Substitutions in a minibinder against a CCL2-like lectin

The target was the CCL2-like lectin domain-containing protein from Rhizoctonia solani.

Target sequence: MIFTTDQPAEESAFQLDAGVYIIYNRVLSPTGQRLAMTFNETDEPITVTPLDPSSPNQRWVIENYEYDQQRATTLQHVKPQMNQELEAGWGESIVVLPAGDYVWGITKDGSAYTIKDGDKEISWSIHSAIQGSNVVPVQDATGEKQRWIFHQVDTALPF

Starting binder sequence: VSERELEAVRAFLNGASGSYRAIRELHLELRRRYRGDPEMQAAIREGFQNAQKRYFEREAEEQR

Predicted complex (target, then binder):
Amino acid sequence: MIFTTDQPAEESAFQLDAGVYIIYNRVLSPTGQRLAMTFNETDEPITVTPLDPSSPNQRWVIENYEYDQQRATTLQHVKPQMNQELEAGWGESIVVLPAGDYVWGITKDGSAYTIKDGDKEISWSIHSAIQGSNVVPVQDATGEKQRWIFHQVDTALPF
Amino acid sequence: VSERELEAVRAFLNGASGSYRAIRELHLELRRRYRGDPEMQAAIREGFQNAQKRYFEREAEEQR
């Protein structure tokens, strides 16, 4: 493959820009609340809780994965803003662990995104749109519970 | 956990190859087996990091 764009612009390979985000599920709670990804503790699940723009534990840093040979990646770290030595990684659910290059494919689907593993076998989901639900890996990526809105912190929230 | 057991887990993960699913499932099984052992958990994370890097390097080579 020998085109002038075999090294695409750094931002064109990533469908989501690196930055700080509030991440909430497409599905609302039974009371109509947006349910945002929430950092709790190291080695604990990421949960969803009612969106609170002032809450620092609902802010996530999306950072591009670099590896030695090409610097070309489509995978990204999902780090709690409160402690960027940690990142979302593999547990029995999606848990926050000491950084170990746990990286995810974040892919645009309309106004939302899916978050998948490096081989696109699983997607981040919630089991139920209920406060306190864990973010869990599922093999199905076709549903609304596998769709996440990434709201960059310095912009107005969509309603 | 003994130093021998740590080295065995490191060696096992260092030899891990195959599909991304296989590497992931190995990581999850080891995390379960050594729950509550921080030193082993650190070794498991390091081993996963290295196995994942090898997987992505193989994928890049196959795309050429």

All structures and effects on binding described here were computed predictions, and none was measured.

Trial 1. R21→M replaced an arginine on the binder's second helix that lay against target E121 and formed a salt bridge with it. The predicted interaction lost strength against the starting design, which remained the baseline. The variant could not be placed on the target with confidence. Methionine is long and flexible but uncharged, so the missing charge pair was the likely cause.

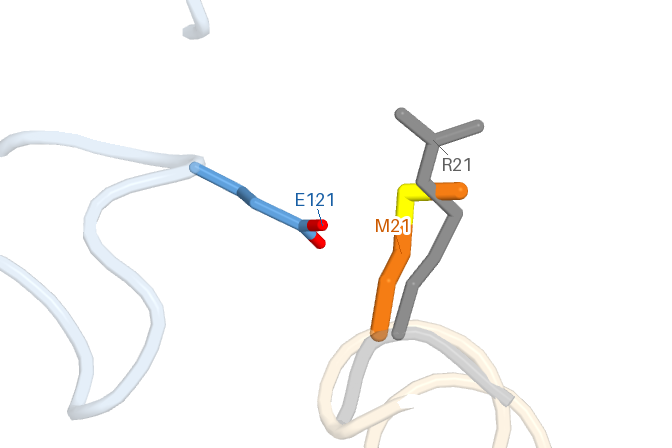
Close-up of R21→M, with the old side chain in gray, the new one in orange and target E121 in blue. Dashes in these pictures mark polar contacts in a single prediction; the text counts only contacts that most of the models share.

Trial 2. Q52→D changed a glutamine on the binder's third helix that hydrogen-bonded to the backbone of target D101. Given this substitution, the model expected diminished binding, and it found no reliable bound arrangement. Aspartate is shorter, lacks glutamine's hydrogen-bond donor and would bring negative charge near an acidic target residue, any of which could have contributed.

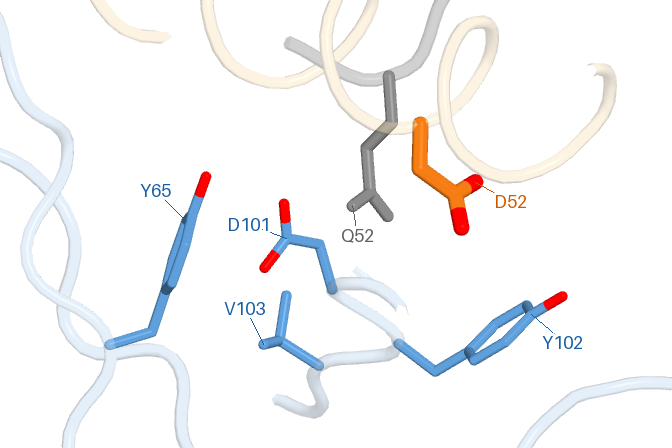
Q52→D beside target Y65, D101, Y102 and V103.

Trial 3. F56→T removed a third-helix aromatic ring that rested on target Y65, L75 and G118. In predicted binding, the variant was impaired relative to the baseline, and its position on the target became uncertain. A small, polar threonine probably could not cover this largely nonpolar patch.

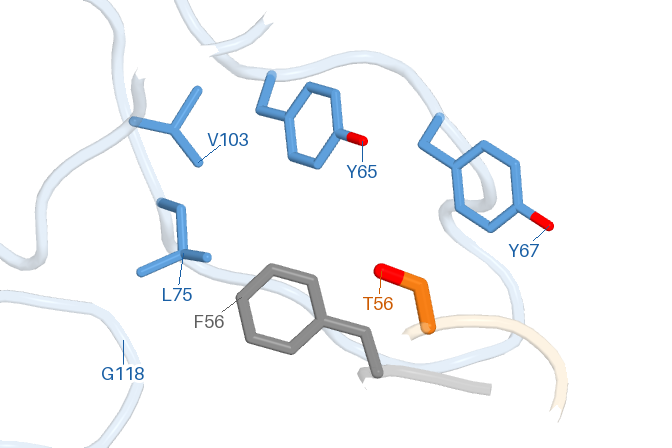
F56→T with target Y65, Y67, L75, V103 and G118.

Trial 4. R31→N shortened a second-helix residue that formed a salt bridge with target D43, hydrogen-bonded to the backbone of target W90 and touched target L97. Taken on its own, the substitution appeared neutral for predicted binding, and it was not kept. N31 made no lasting contact with the target, while binder Y20 gained one with target W90. Either the arginine's contacts mattered little or the new packing made up for them.

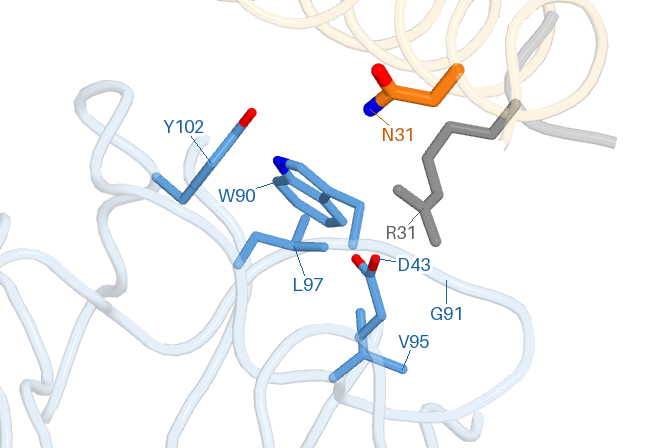
R31→N near target D43, W90 and L97.

Trial 5. K53→R exchanged one basic residue for another at a third-helix position with no consistent target contact. The modelled interaction kept the strength of the baseline, so lysine stayed. R53 lay against target Y67 and hydrogen-bonded to it. That bond may have done little more than replace bonds to water, as often happens at the edge of an interface.

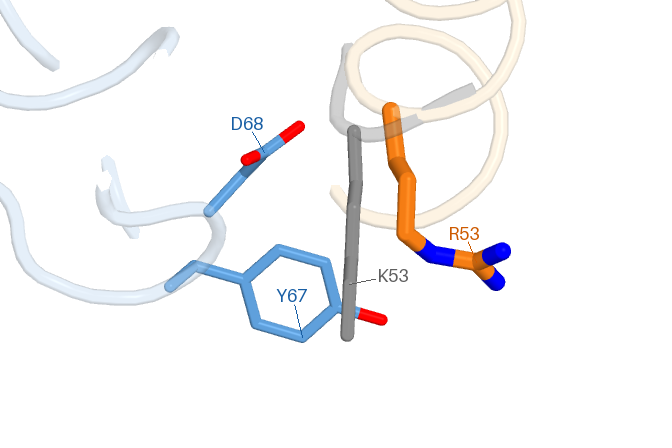
K53→R beside target Y67 and D68.

Trial 6. Y55→E replaced a third-helix tyrosine that hydrogen-bonded to target D119. With glutamate there, the model expected weaker binding than for the baseline and gave no dependable complex. A tyrosine hydroxyl can donate a hydrogen bond to a carboxylate, whereas glutamate probably both lost that bond and repelled the target's aspartate.

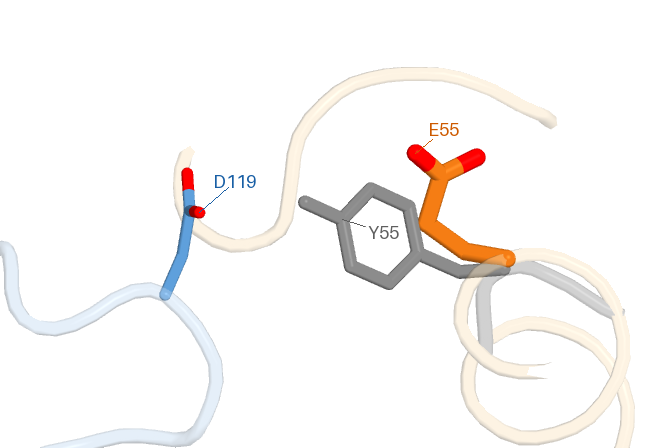
Y55→E laid onto the earlier design's pose, with target D119.

Trial 7. F56→L put an aliphatic side chain in place of the binder ring that contacted target Y65, L75 and G118. Predicted binding was impaired, and the variant had no well-defined placement. Leucine is nonpolar, so hydrophobic character alone seemed insufficient here; the patch may have needed the breadth and flatness of a ring.

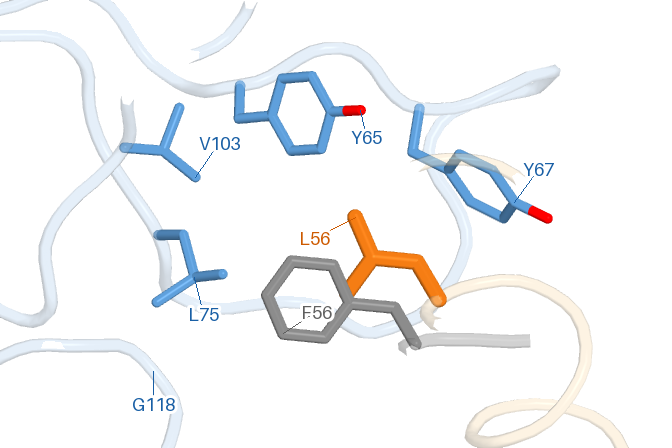
F56→L with target Y65, Y67, L75, V103 and G118.

Trial 8. R21→N placed a short, neutral amide where the binder's arginine had paired with target E121. By itself, the substitution appeared to disfavor binding in the model, which left the bound orientation unresolved. Asparagine can form hydrogen bonds, but like methionine it lacks a positive charge, which again pointed to the salt bridge.

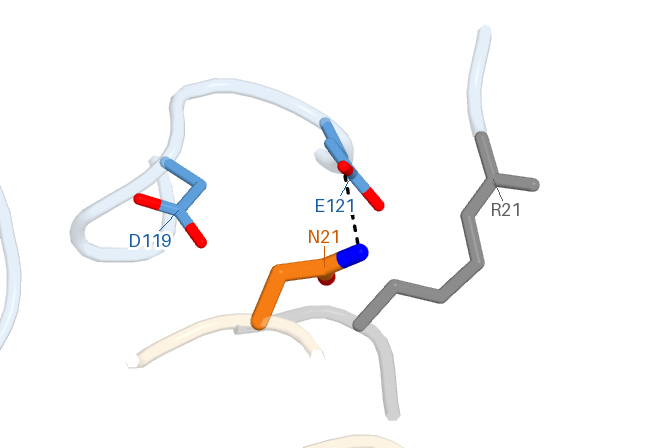
R21→N near target D119 and E121.

Trial 9. R45→W changed a third-helix arginine that leaned on target P98 and Y102. The computed interaction lost strength against the baseline, and no trustworthy set of new contacts emerged. Although tryptophan often packs well against proline and tyrosine, its rigid bulk may not have fitted a space occupied by a flexible chain. Losing a positive charge against an acidic site could also have mattered.

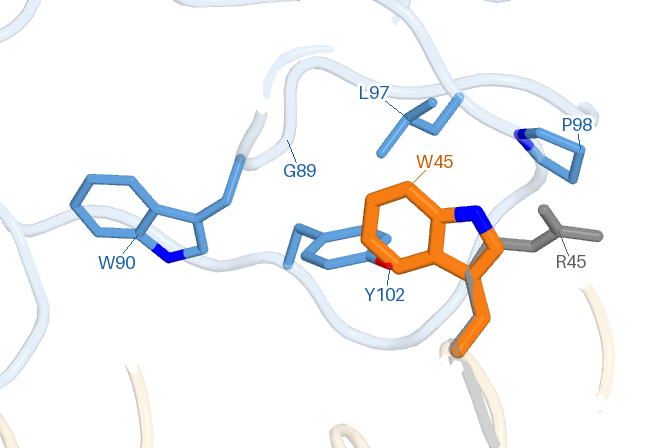
R45→W laid onto the earlier design's pose, with target W90, L97, P98 and Y102.

Trial 10. F56→M offered a flexible, sulfur-containing chain in place of the binder phenylalanine that sat on target Y65, L75 and G118. Given methionine, the model expected diminished binding and could not settle on a bound position. Together with threonine and leucine, this suggested that the shape of the phenyl ring mattered and that flexibility could not stand in for it.

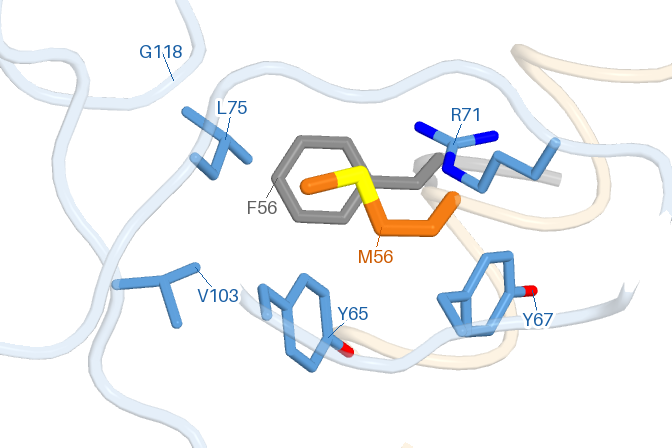
F56→M with target Y65, Y67, L75 and G118.

Trial 11. R32→K altered a second-helix arginine that only grazed target E92. In predicted binding, the variant was essentially unchanged, and the baseline stood. K32 formed a salt bridge with target E92, while binder R45 lost its contact with target Y102. The two changes may have offset each other, or this charge pair may simply have been worth little.

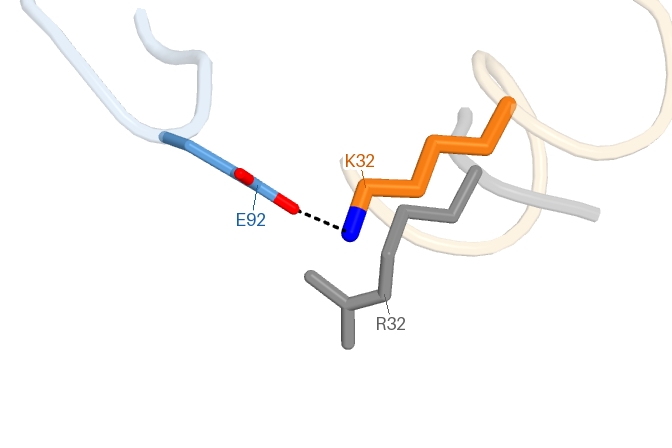
R32→K beside target E92.

Trial 12. R31→K exchanged arginine for lysine at the binder position that engaged target D43, L97 and the W90 backbone. Taken alone, it appeared to disfavor predicted binding, and the complex was too uncertain for contacts to be read. Loss of the arginine's contacts did not explain this, since asparagine had given them up at no evident cost. Preserving charge was no guarantee that a substitution would be tolerated.

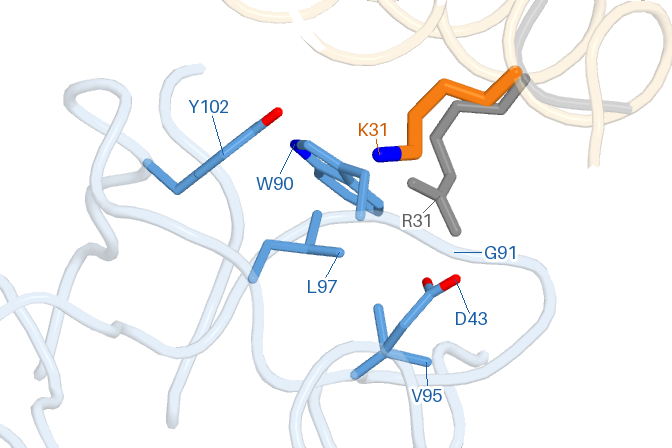
R31→K laid onto the earlier design's pose, with target D43, W90 and L97.

Trial 13. Q49→R replaced a third-helix glutamine that touched target G100 and D101 and hydrogen-bonded to the latter. The predicted interaction gained strength, and the variant became the new baseline. R49 lay against target D101 without the former hydrogen bond. Binder R31 also lost its bond to the target W90 backbone, and binder R45 its contact with target Y102. The contacts alone did not account for the gain, though attraction between the new positive charge and the acidic target surface was a plausible cause.

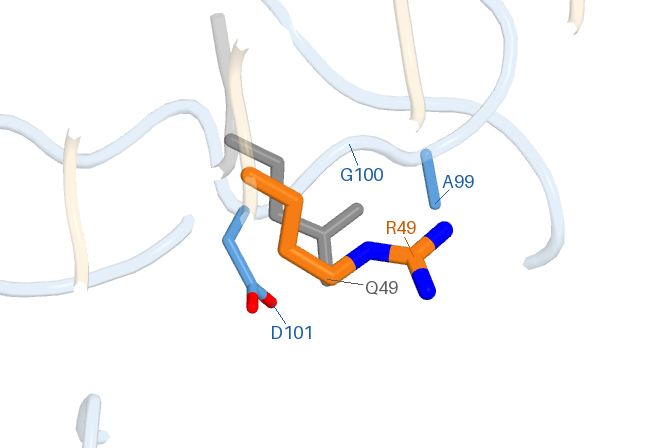
Q49→R with target A99, G100 and D101.

Trial 14. F56→Y added a hydroxyl to the binder ring, which in the R49 baseline rested on target Y65 and L75. With tyrosine, the model expected poorer binding, and phenylalanine was retained. Y56 touched only target L75. Binder Y20 gained a hydrogen bond to target W90 but lost contact with target G118, and binder F48 and R49 picked up contacts with target W90 and G100, respectively. The hydroxyl probably suited the nonpolar patch poorly and shifted the ring away from target Y65.

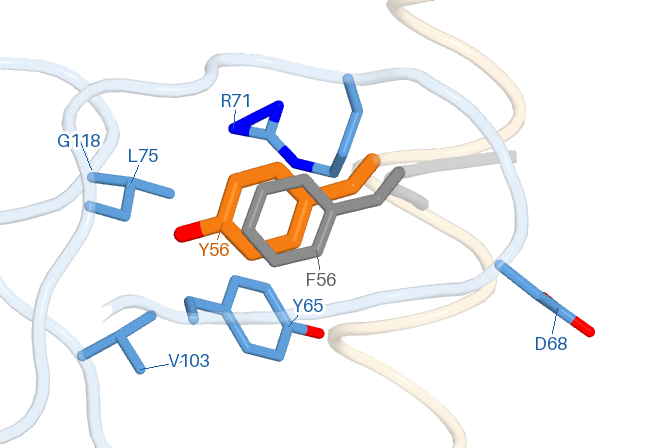
F56→Y with target Y65, L75, V103 and G118.

Trial 15. R32→E reversed the charge of a binder residue that, in this baseline, formed a salt bridge with target E92. Predicted binding was about the same, and the substitution was not carried forward. E32 had no persistent target partner, while binder R45 regained its contact with target Y102. Since both lysine and glutamate were tolerated, the charge pair at this position seemed dispensable.

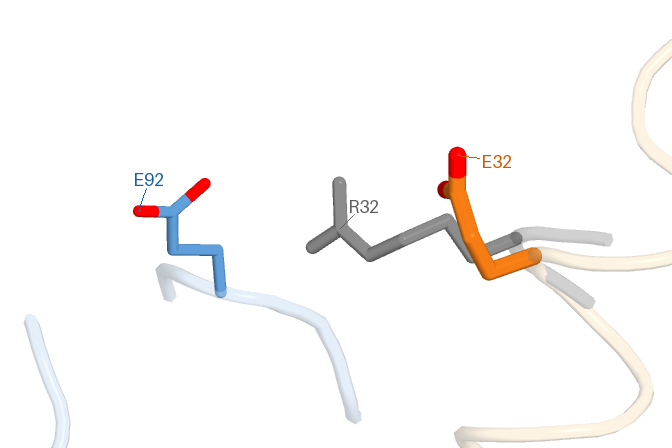
R32→E beside target E92.

Trial 16. R21→N was made in the R49 baseline, where binder R21 still lay against target E121 in a salt bridge. The substitution appeared to disfavor predicted binding strongly, and no credible bound arrangement remained. The added arginine at binder position 49 apparently could not cover for this one, suggesting that where a charge sat mattered beyond the binder's net charge.

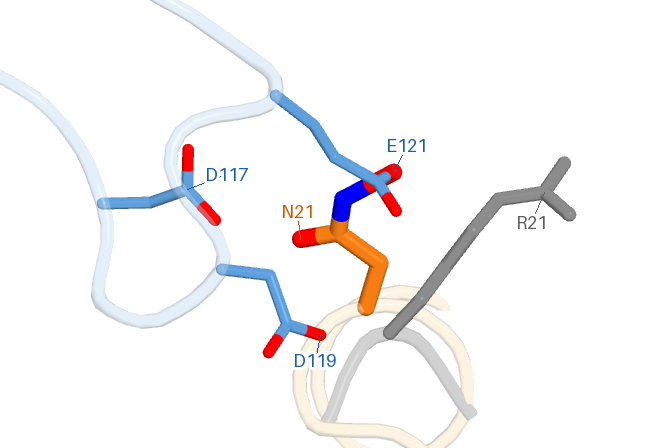
R21→N with target D117, D119 and E121.

Trial 17. N14→L changed a residue on the binder's first helix that had no regular contact with the target. The computed interaction gained strength over the baseline, and L14 was carried forward with R49. Leucine made no steady target contact either, but binder R45, F48 and R49 gained contacts with target Y102, W90 and G100, respectively. The effect was presumably indirect: leucine favors helices more than asparagine does and may have steadied the fold behind the binding face.

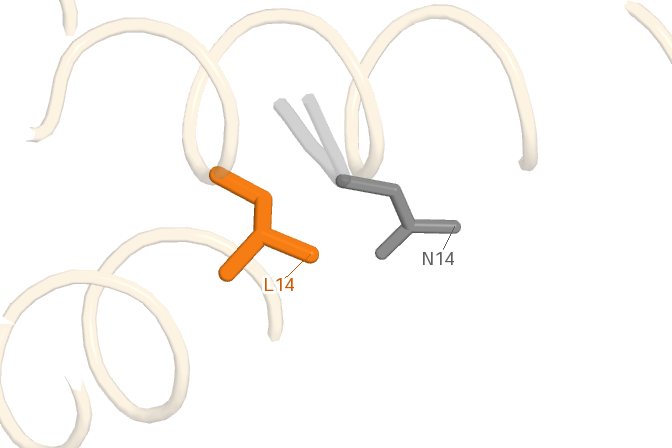
N14→L, with no target residue close enough to be drawn.

Trial 18. F12→A trimmed a large first-helix side chain that likewise lacked a stable target contact. Given alanine, the model expected improved binding, and the variant became the baseline. A12 did not engage the target, but binder R49 gained a hydrogen bond to the backbone of target A99, while binder F56 lost a contact with target G118. Alanine also favors helices, and removing the ring may have let the binder's helices settle differently, though the contacts did not establish this.

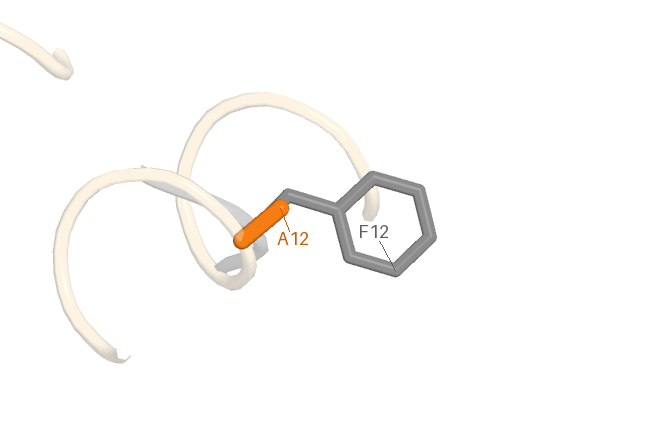
F12→A, with no target residue near enough to appear.

The best design overall combined F12→A, N14→L and Q49→R. It was predicted to bind far better than the starting design, with a confidently modelled interface.

Final binder sequence: VSERELEAVRAALLGASGSYRAIRELHLELRRRYRGDPEMQAAIREGFRNAQKRYFEREAEEQR

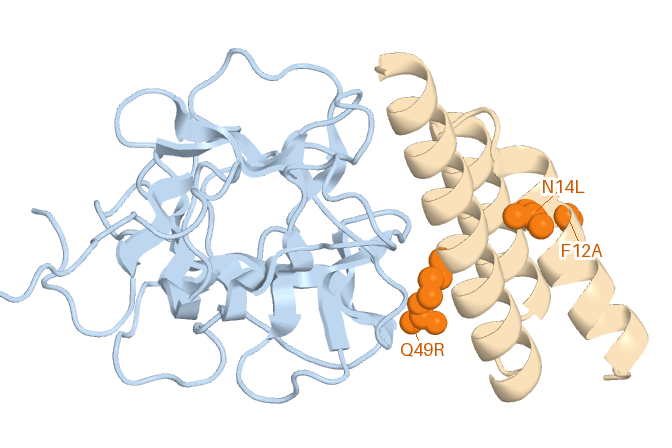
The whole final complex, with the target in pale blue, the binder in pale orange and side chains that differ from the start as orange spheres.

The predictions favored a binder whose second and third helices met the target's acidic residues with positive charges and hydrogen-bond donors. In the final complex, binder R21 and R49 formed salt bridges with target E121 and D101, respectively, while binder Y55 hydrogen-bonded to target D119 and binder Q52 to the target D101 backbone. The patch around target Y65, Y67 and L75 preferred phenylalanine at binder position 56 over all four alternatives tried, and target P98 and Y102 were better matched by arginine than tryptophan at binder position 45.

Binder R24, H27, L28 and F48 gathered around target W90, with R24 also pairing with target D117 and E121, and binder Y20 covered target D117 to D119. These positions were never varied, so their importance rested on the modelled structure alone. Away from the interface, the predictions favored helix-forming alanine and leucine at binder positions 12 and 14, while positions 32 and 53 tolerated the substitutions tried. They argued against neutral residues at binder position 21, acids at 52 or 55, tryptophan at 45, replacing the phenyl ring at 56, and lysine at 31, even though asparagine was tolerated there.